# An antibody Fv against a DUF2185 protein from *Sphingobium terrigena*

## The starting interface

The starting design was an antibody Fv set against several strands and neighbouring loops of its target, a DUF2185 domain-containing protein from *Sphingobium terrigena*. All structures and binding outcomes here are predictions from a modelled interface, not measurements.

Target, possibly one domain of the protein: MSWIFDQAPNVACIADRSIMDGRPVLTVAHYEDDHSWAFLDGSLFDPADALVVAMSEVVDRHPDLAEVADLPSGWSATRIAKGQPWLRLKDE

Starting design: VH: EVQLVESGGGLIQPGGSLRLSCAASGLTLKNRFTHWVRQAPGKGLEWVSVLSFDGRSSYADSVKGRFTISRNNSKNTLYLQMNSLRAEDTAIYYCARDFSLSPGSWGQGTLVTVSS VL: DIQMTQSPSSVSASVGDRVTITCRASQGINNFLAWYQQKPGKAPQLLIYAADTLASGVPPRFSGSGSGTDFTLTITSLQPEDFASYYCQQTLSFVPPTFGGGTKVEIK

In silico complex, binder last:
């Protein structure tokens, strides 16, 4: 059993186009109200680049997301670059 | 319980301005997409605007240059400033977060009527 | 933008009937399609996402199918509370979202 996220692999999540095209994920949100996830390449996210894809489409492309699979709902995580530490903050 | 409550609608003359508010409870609007969607009487759903995580926005062509979306994170409230209103802006305006997986992602709407 | 073409625009049916509503995307959207129900005077409510997954609390008489460009919502035994308008929405390009024109289901 290698899948460790609270949402199943086929459940929808928000992703930006750049991380689907290979750029690293630098921002993650785990929403408290519906337990859905968002995965982005940074905090300066262009809304025109937003996609809705399956969780597996993102996680399979970005296996280092295992580092934040335990992020509690209602929290966000950011990092400066791939391989750098995640900063976790409660959404308030 | 998640609630989105729109307010600020009313009757206004063409060329006037209104500011709509969407107060959220049971969820935090920070760090998520938030949208305005409208529905003219007897018509279908029309997307109006979106605000992103960092406050960048996008607008439907029909409202670009006249409407401004914004958010006050400390009040957990989304806004739509509507200027230079036209009769075709008459609609029920809904706020919605990200068209998410969960039912009840939409508010109940606020009616804007633009009429001479 | 991805255009969504929904048909029929209205249908009149009896309680117990099978109702089928279709939605076609102007380009491939995989399974990223949602269906909404809107009762008169109410906000839209999510019925189905990912083309075929029922939202929480949705009765099993509702089903969705399709992938790519062609999608179907089916009500297998129409009930009086199903009198409503139905909208599809593509969810591949989340910004801007685009909606089908709607289908009004009238119960005779």

Binder residues carry H: or L: for the heavy or light chain, and target residues have no prefix. Numbering is sequential along each chain.

H:Arg32 and H:Arg97 formed salt bridges with the target's Asp33, while H:Asn31 hydrogen-bonded to Tyr31, Ser76 and Asp91. A largely nonpolar surface, including Ile14, Phe45, Pro47, Ala50 and Val52, was covered by H:Phe33, L:Phe94 and their neighbours. Each round made one or more swaps in the parent, the best design up to that point.

## The nonpolar surface and its borders

Round 1 combined H:glycine 26 to arginine, H:leucine 101 to proline, L:phenylalanine 32 to tyrosine and L:phenylalanine 94 to tyrosine, and ranked worse. The variant could not be placed reliably. Both phenylalanines had rested on nonpolar residues, including Val52, where hydroxyls may be costly to bury, but no swap could be blamed individually.

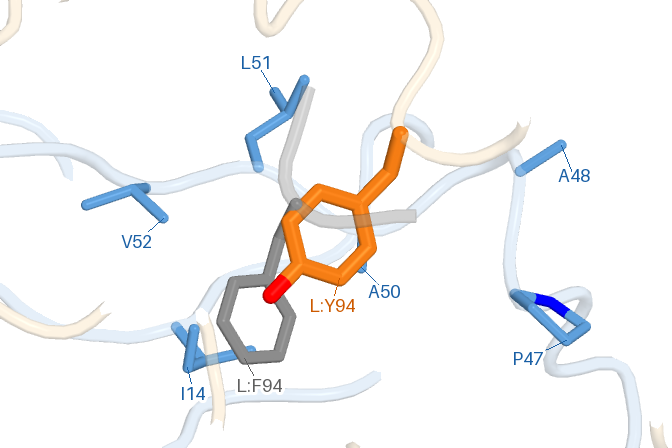
L:phenylalanine 94 to tyrosine, with the old side chain gray, the new one orange, and target residues including Ile14 and Val52 blue. The close-ups each come from a single predicted structure, whose polar contacts are dashed; only those that persist from model to model count as bonds in the text.

In round 2, H:phenylalanine 33 to leucine, H:serine 52 to phenylalanine, H:serine 100 to histidine and H:leucine 101 to tyrosine together came out behind in the prediction. No dependable binding mode emerged. Crowding was one possibility, since H:Ser52 already lay against Phe45 and Pro47.

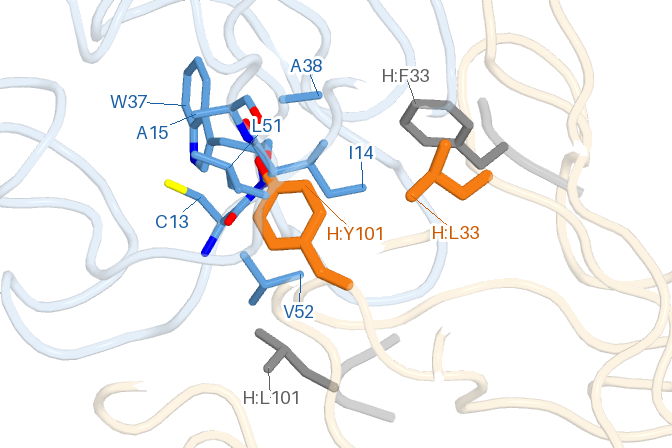
H:leucine 101 to tyrosine and H:phenylalanine 33 to leucine, overlaid on the parent's pose with Cys13, Ile14 and Val52.

Round 3 paired H:serine 100 to arginine with H:leucine 101 to isoleucine and was predicted to be harmful. The serine had lacked a steady partner, and the leucine had only grazed Ala12, Asp34 and Ser36. With the new pose uncertain, the contacts offered no explanation.

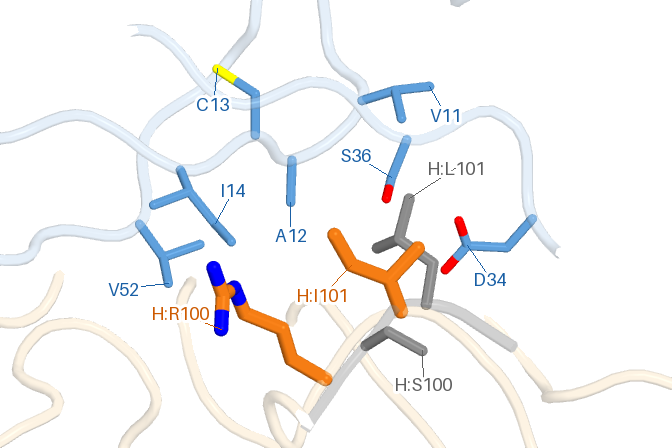
H:leucine 101 to isoleucine and H:serine 100 to arginine, with Ala12, Ile14, Asp34 and Ser36.

Changing H:asparagine 31 to threonine in round 4 was predicted to be harmless, with no clear gain. Threonine kept the backbone hydrogen bond to Tyr31 and still touched Asp91, but lost the bonds to Ser76 and Asp91. A new salt bridge between H:Arg32 and Asp34 may have compensated. The swap was not kept.

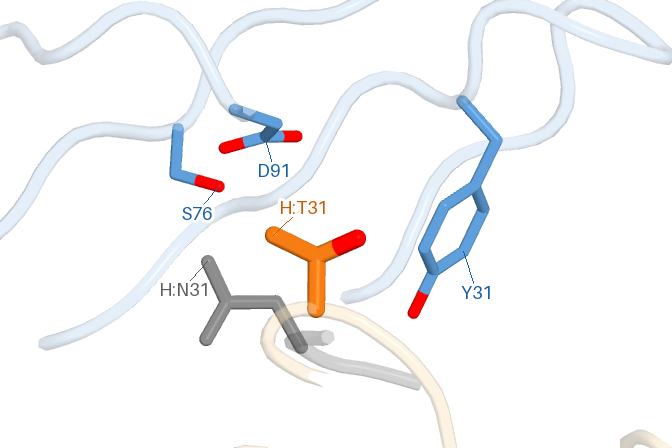
H:asparagine 31 to threonine, with Tyr31, Ser76 and Asp91.

Round 5, H:phenylalanine 33 to leucine alone, ranked worse than the starting design, which was still the parent. The ring had spanned Ile14, Phe45 and Ala50. A smaller side chain perhaps covered them less well in this background, although the model was too uncertain to show it.

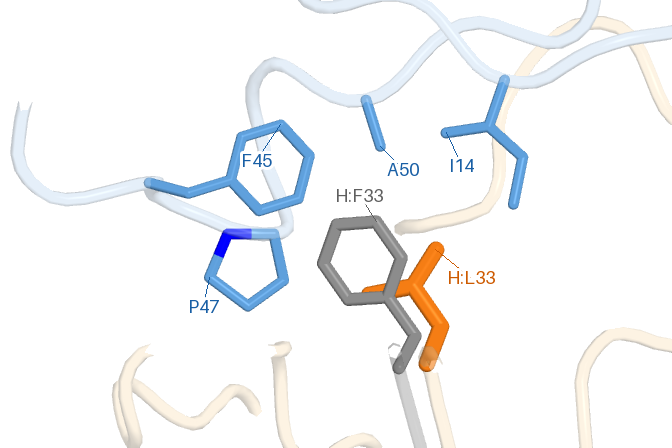
H:phenylalanine 33 to leucine, with Ile14, Phe45, Pro47 and Ala50.

Round 6, H:phenylalanine 53 to proline, ranked better and became the parent. Proline preserved the contact with Leu40, so the aromatic ring seemed dispensable, and H:Leu101 settled against Ser36. The restricted backbone of proline may have held the second heavy-chain loop in a suitable shape.

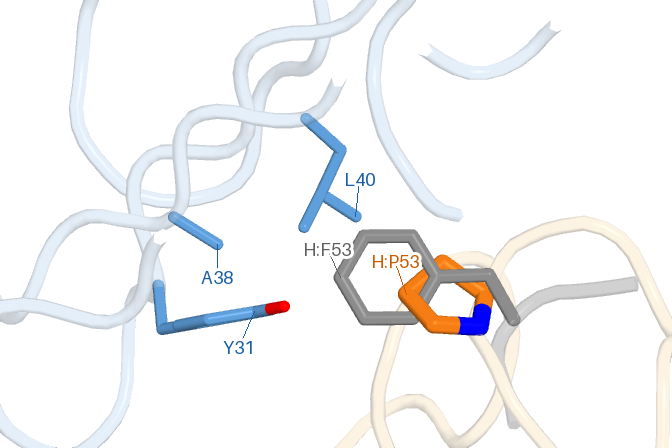
H:phenylalanine 53 to proline, with Tyr31, Ala38 and Leu40.

In round 7, H:leucine 101 to isoleucine was predicted to destabilize the complex and was dropped. Leucine had reached Ala12, Cys13, Ile14 and Ser36, whereas isoleucine retained only Ala12. H:Pro53 also left Leu40, and H:Asn31 lost its bond to Ser76. Despite gains elsewhere at Asp34 and Pro47, branching nearer the backbone apparently fitted this parent poorly.

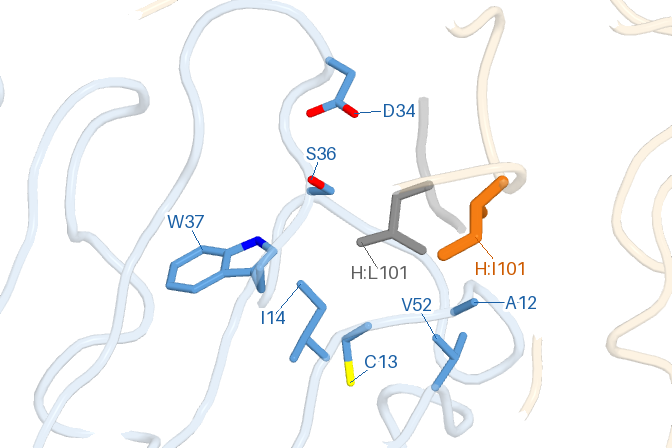
H:leucine 101 to isoleucine, with Ala12, Cys13, Ile14 and Ser36.

Round 8 brought together H:leucine 27 to serine, H:phenylalanine 33 to tyrosine, H:serine 57 to lysine and L:valine 95 to aspartate, and came out far behind in the prediction. Its position on the target was unresolved. Added polarity was a plausible cause, with a charge where L:Val95 had met Pro47 and Ala48, and a hydroxyl on the ring that had covered Ile14.

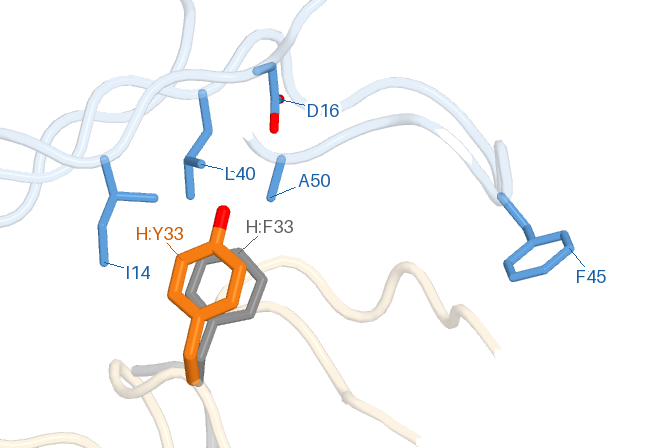
H:phenylalanine 33 to tyrosine, with Ile14, Asp16, Phe45 and Ala50.

## The acidic loop at Asp33 and Asp34

Round 9 changed H:arginine 32 to lysine and ranked far worse. Arginine had lain against Tyr31 while pairing with Asp33, and the lysine variant found no convincing placement. Since the charge was conserved, the site probably depended on the reach, flat face or hydrogen-bonding geometry of the guanidinium group.

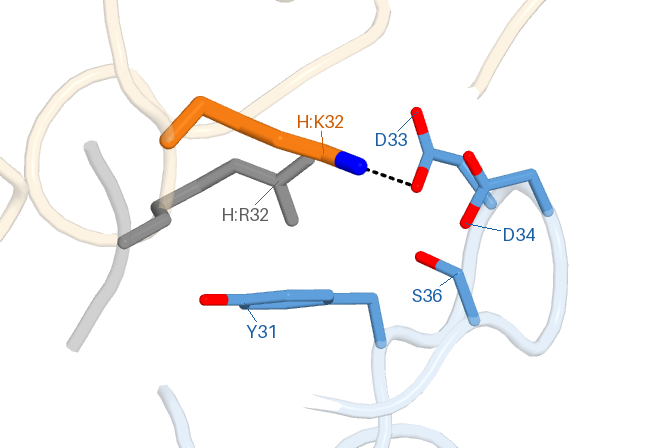
H:arginine 32 to lysine, with Tyr31, Asp33 and Asp34.

The swaps of round 10, H:arginine 32 to glutamine, H:serine 52 to isoleucine, H:arginine 56 to tryptophan and L:phenylalanine 94 to glutamine, were expected to hurt greatly. They removed a charged partner of Asp33, the arginine bonded to the Phe45 backbone, and a ring covering Ile14, Ala50 and Val52. Any of these losses could have mattered, and no trustworthy structure was obtained.

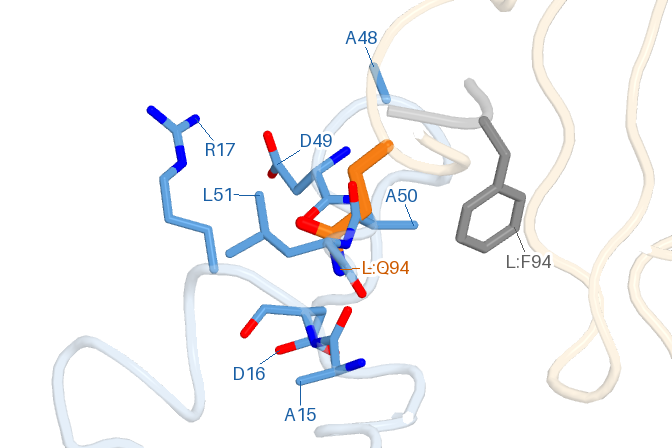
L:phenylalanine 94 to glutamine, overlaid on the parent's pose with Ala15, Arg17, Ala50 and Leu51.

Round 11 combined H:lysine 30 to serine, H:asparagine 31 to threonine, H:phenylalanine 33 to leucine and H:serine 102 to alanine, and ranked far worse, leaving the round 6 parent in place. The binding mode was again unclear. Alanine lacked the hydroxyl available to H:Ser102 for its hydrogen bond to Asp34, and trimming the ring at H:33 may also have contributed.

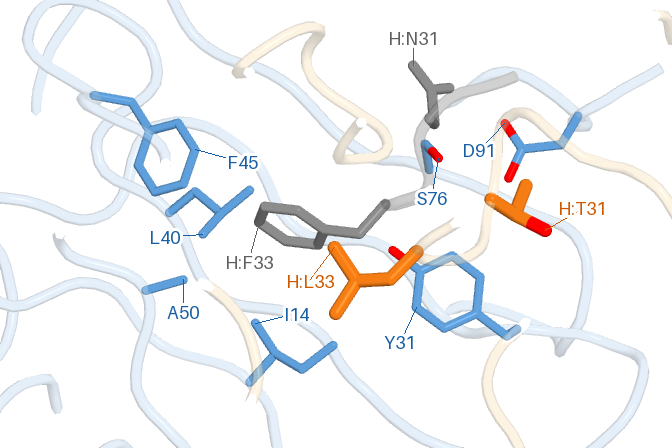
H:asparagine 31 to threonine and H:phenylalanine 33 to leucine, overlaid on the parent's pose with Ile14, Tyr31, Phe45 and Asp91.

## From Val52 across to the acidic loop

Round 12 combined H:arginine 56 to valine, H:leucine 101 to isoleucine, L:serine 93 to arginine and L:phenylalanine 94 to isoleucine, and came out ahead in the prediction. All four were carried forward. H:Val56 stayed on Pro47 without the hydrogen bond to Phe45, and L:Ile94 covered the same residues as the ring had. H:Ile101, unlike in round 7, kept leucine's partners and added Val52. L:Arg93 replaced an unengaged serine and sat near the target's Arg17, a potentially repulsive pairing. Better nonpolar fit may have outweighed the costs, but no single swap could be credited.

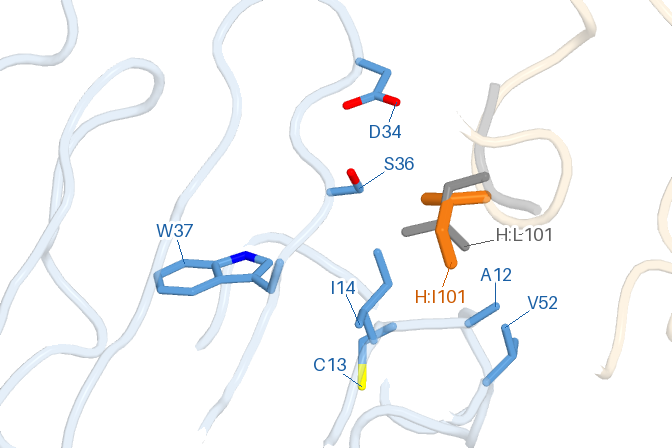
H:leucine 101 to isoleucine, with Ala12, Cys13, Ile14, Ser36 and Val52.

With L:leucine 92 to tyrosine, round 13 ranked about level with the parent, which was retained. The main-chain hydrogen bond to Val52 survived, as might be expected of a bond that uses neither side chain. Tyrosine also reached Leu51, and H:Arg97 gained a salt bridge to Asp34, without evident benefit.

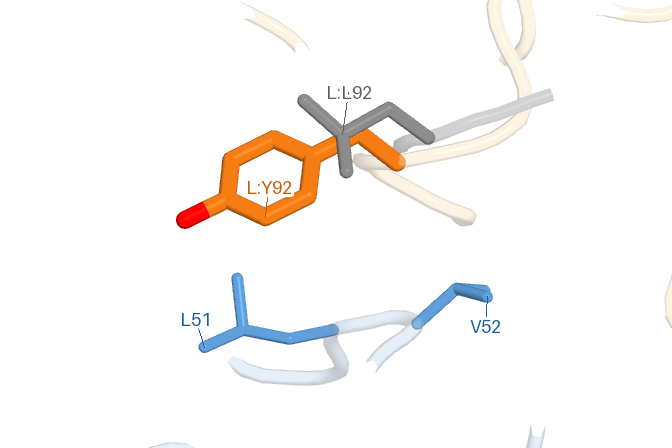
L:leucine 92 to tyrosine, with Leu51 and Val52.

In round 14, H:lysine 30 to arginine, H:serine 57 to tyrosine, H:arginine 97 to asparagine and H:aspartate 98 to glutamate were together predicted to destabilize the complex severely. The variant could not be positioned with confidence. Of the replaced residues, only H:Arg97 had made more than a glancing contact, so losing its salt bridge to Asp33 was a likely but unproven cause.

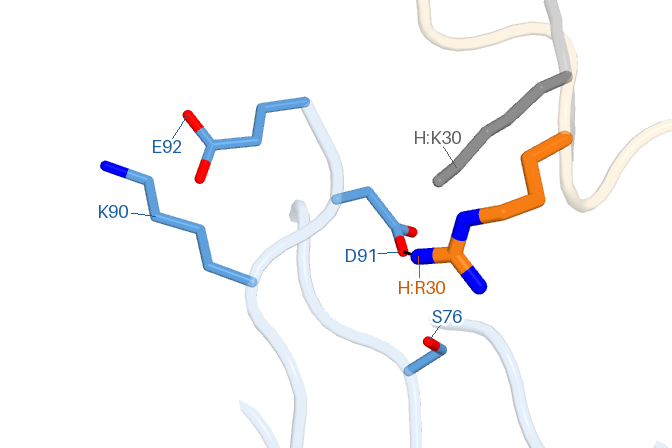
H:lysine 30 to arginine, with Ser76, Lys90, Asp91 and Glu92.

## The heavy-chain loops at Asp34 and Phe45

Round 15 changed H:serine 100 to arginine and ranked far worse. In this parent the serine had rested on Val52, whereas arginine merely brushed Asp34. H:Thr28, H:Ile101 and L:Val95 lost contact with Glu92, Ala12 and Ala48, respectively, suggesting that the long side chain disturbed the wider fit.

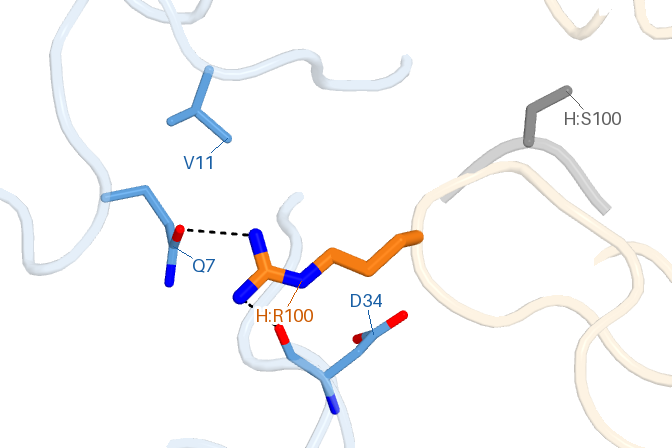
H:serine 100 to arginine, with the parent overlaid on the new pose beside Gln7, Val11 and Asp34.

Round 16 paired H:phenylalanine 33 to leucine with H:serine 100 to arginine and ranked far better, becoming the parent. The binder shifted on the target. H:Arg100 now hydrogen-bonded to Gln7 and lay along Asp34, with hydrogen bonds involving the backbones of both partners. H:Leu33 met Phe45 and Pro47, where phenylalanine had touched Ile14, Pro47 and Ala50.

Elsewhere, H:Ser52 gained a bond to the Phe45 backbone, H:Val50 reached Pro47, and H:Asn31 traded its bond to Tyr31 for one to the Glu92 backbone. H:Leu27 and H:Thr28 drew away from Asp33 and Glu92. Each swap had ranked worse alone, though the leucine was tested in an earlier parent. The smaller residue at H:33 plausibly permitted a pose that could accommodate the arginine.

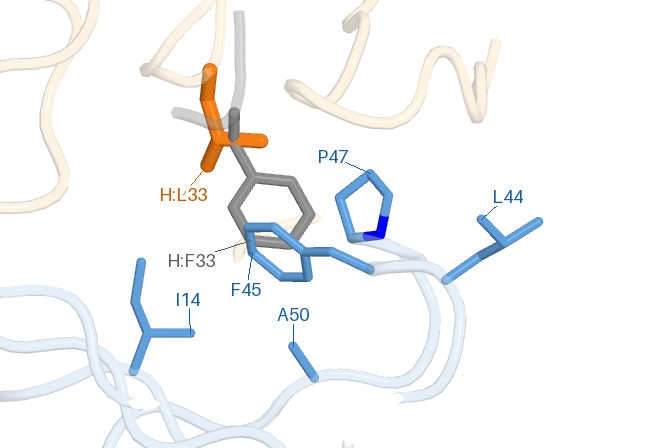
H:phenylalanine 33 to leucine, with Ile14, Leu44, Phe45 and Pro47.

Round 17, H:aspartate 54 to glycine with H:isoleucine 101 to leucine, was expected to hurt and was not kept. Glycine lost the aspartate's hydrogen bond to the Phe45 backbone and most of its contact with Leu44. Leucine no longer reached Cys13, and L:Phe32 parted from Val53. Either swap could have accounted for the decline.

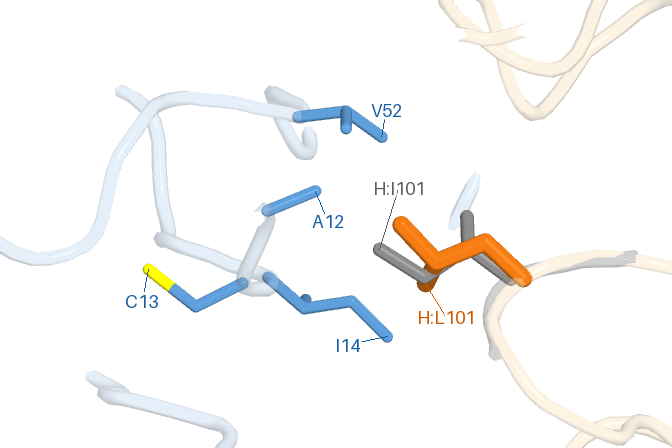
H:isoleucine 101 to leucine, with Ala12, Cys13, Ile14 and Val52.

Round 18 combined H:asparagine 31 to glycine, H:serine 52 to arginine, H:serine 58 to leucine and H:phenylalanine 99 to tryptophan, and was predicted to be very harmful. No reliable arrangement was found. Arginine may have been too large for the serine's place against Phe45 and Pro47, although the residues contacting Glu92 and Asp34 from H:31 and H:99 had changed too.

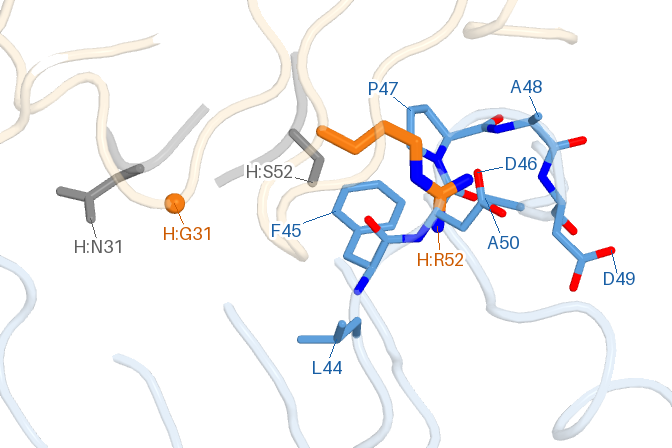
H:serine 52 to arginine and H:asparagine 31 to glycine, overlaid on the parent's pose with Leu44 through Ala50.

## The interface as a whole

The best design was that of round 16, which ranked far better than the start and had a confidently predicted interface. It differed from the start by H:Leu33, H:Pro53, H:Val56, H:Arg100, H:Ile101, L:Arg93 and L:Ile94.

Final design: VH: EVQLVESGGGLIQPGGSLRLSCAASGLTLKNRLTHWVRQAPGKGLEWVSVLSPDGVSSYADSVKGRFTISRNNSKNTLYLQMNSLRAEDTAIYYCARDFRISPGSWGQGTLVTVSS VL: DIQMTQSPSSVSASVGDRVTITCRASQGINNFLAWYQQKPGKAPQLLIYAADTLASGVPPRFSGSGSGTDFTLTITSLQPEDFASYYCQQTLRIVPPTFGGGTKVEIK

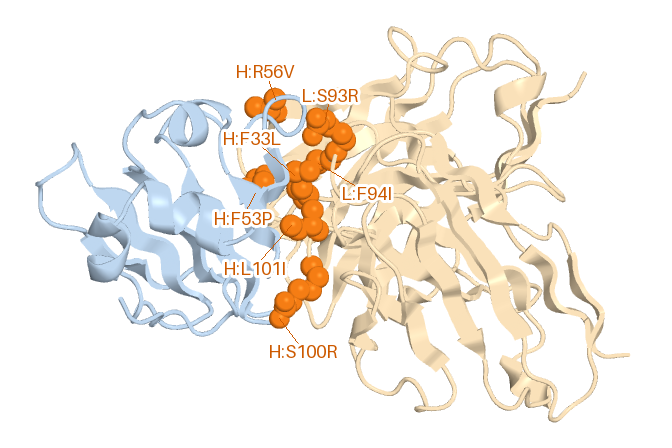
The final complex, with the target pale blue, the binder pale orange, and side chains that differ from the start as orange spheres.

At the target's acidic loop, the predictions favored arginines at H:32 and H:97, both pairing with Asp33 and the former also engaging Tyr31 and Asp34. Over Ala12, Ile14 and Val52 they favored nonpolar side chains, supplied by H:Ile101, L:Ile94 and L:Phe32, although the choice between leucine and isoleucine at H:101 appeared to depend on the background. Along the loop from Leu44 to Ala48, they favored compact nonpolar residues (H:Leu33, H:Val50, H:Pro53, H:Val56 and L:Val95), with H:Ser52 and H:Asp54 hydrogen-bonding to the Phe45 backbone.

The predictions argued against replacing H:Arg32, even with lysine. On the weaker evidence of combined swaps, they also disfavored losing H:Arg97, adding bulk at H:52, or placing polar groups at L:94 and L:95. Arginine at H:100, reaching Gln7 and Asp34, was favored only alongside leucine at H:33, so these two positions are best chosen together.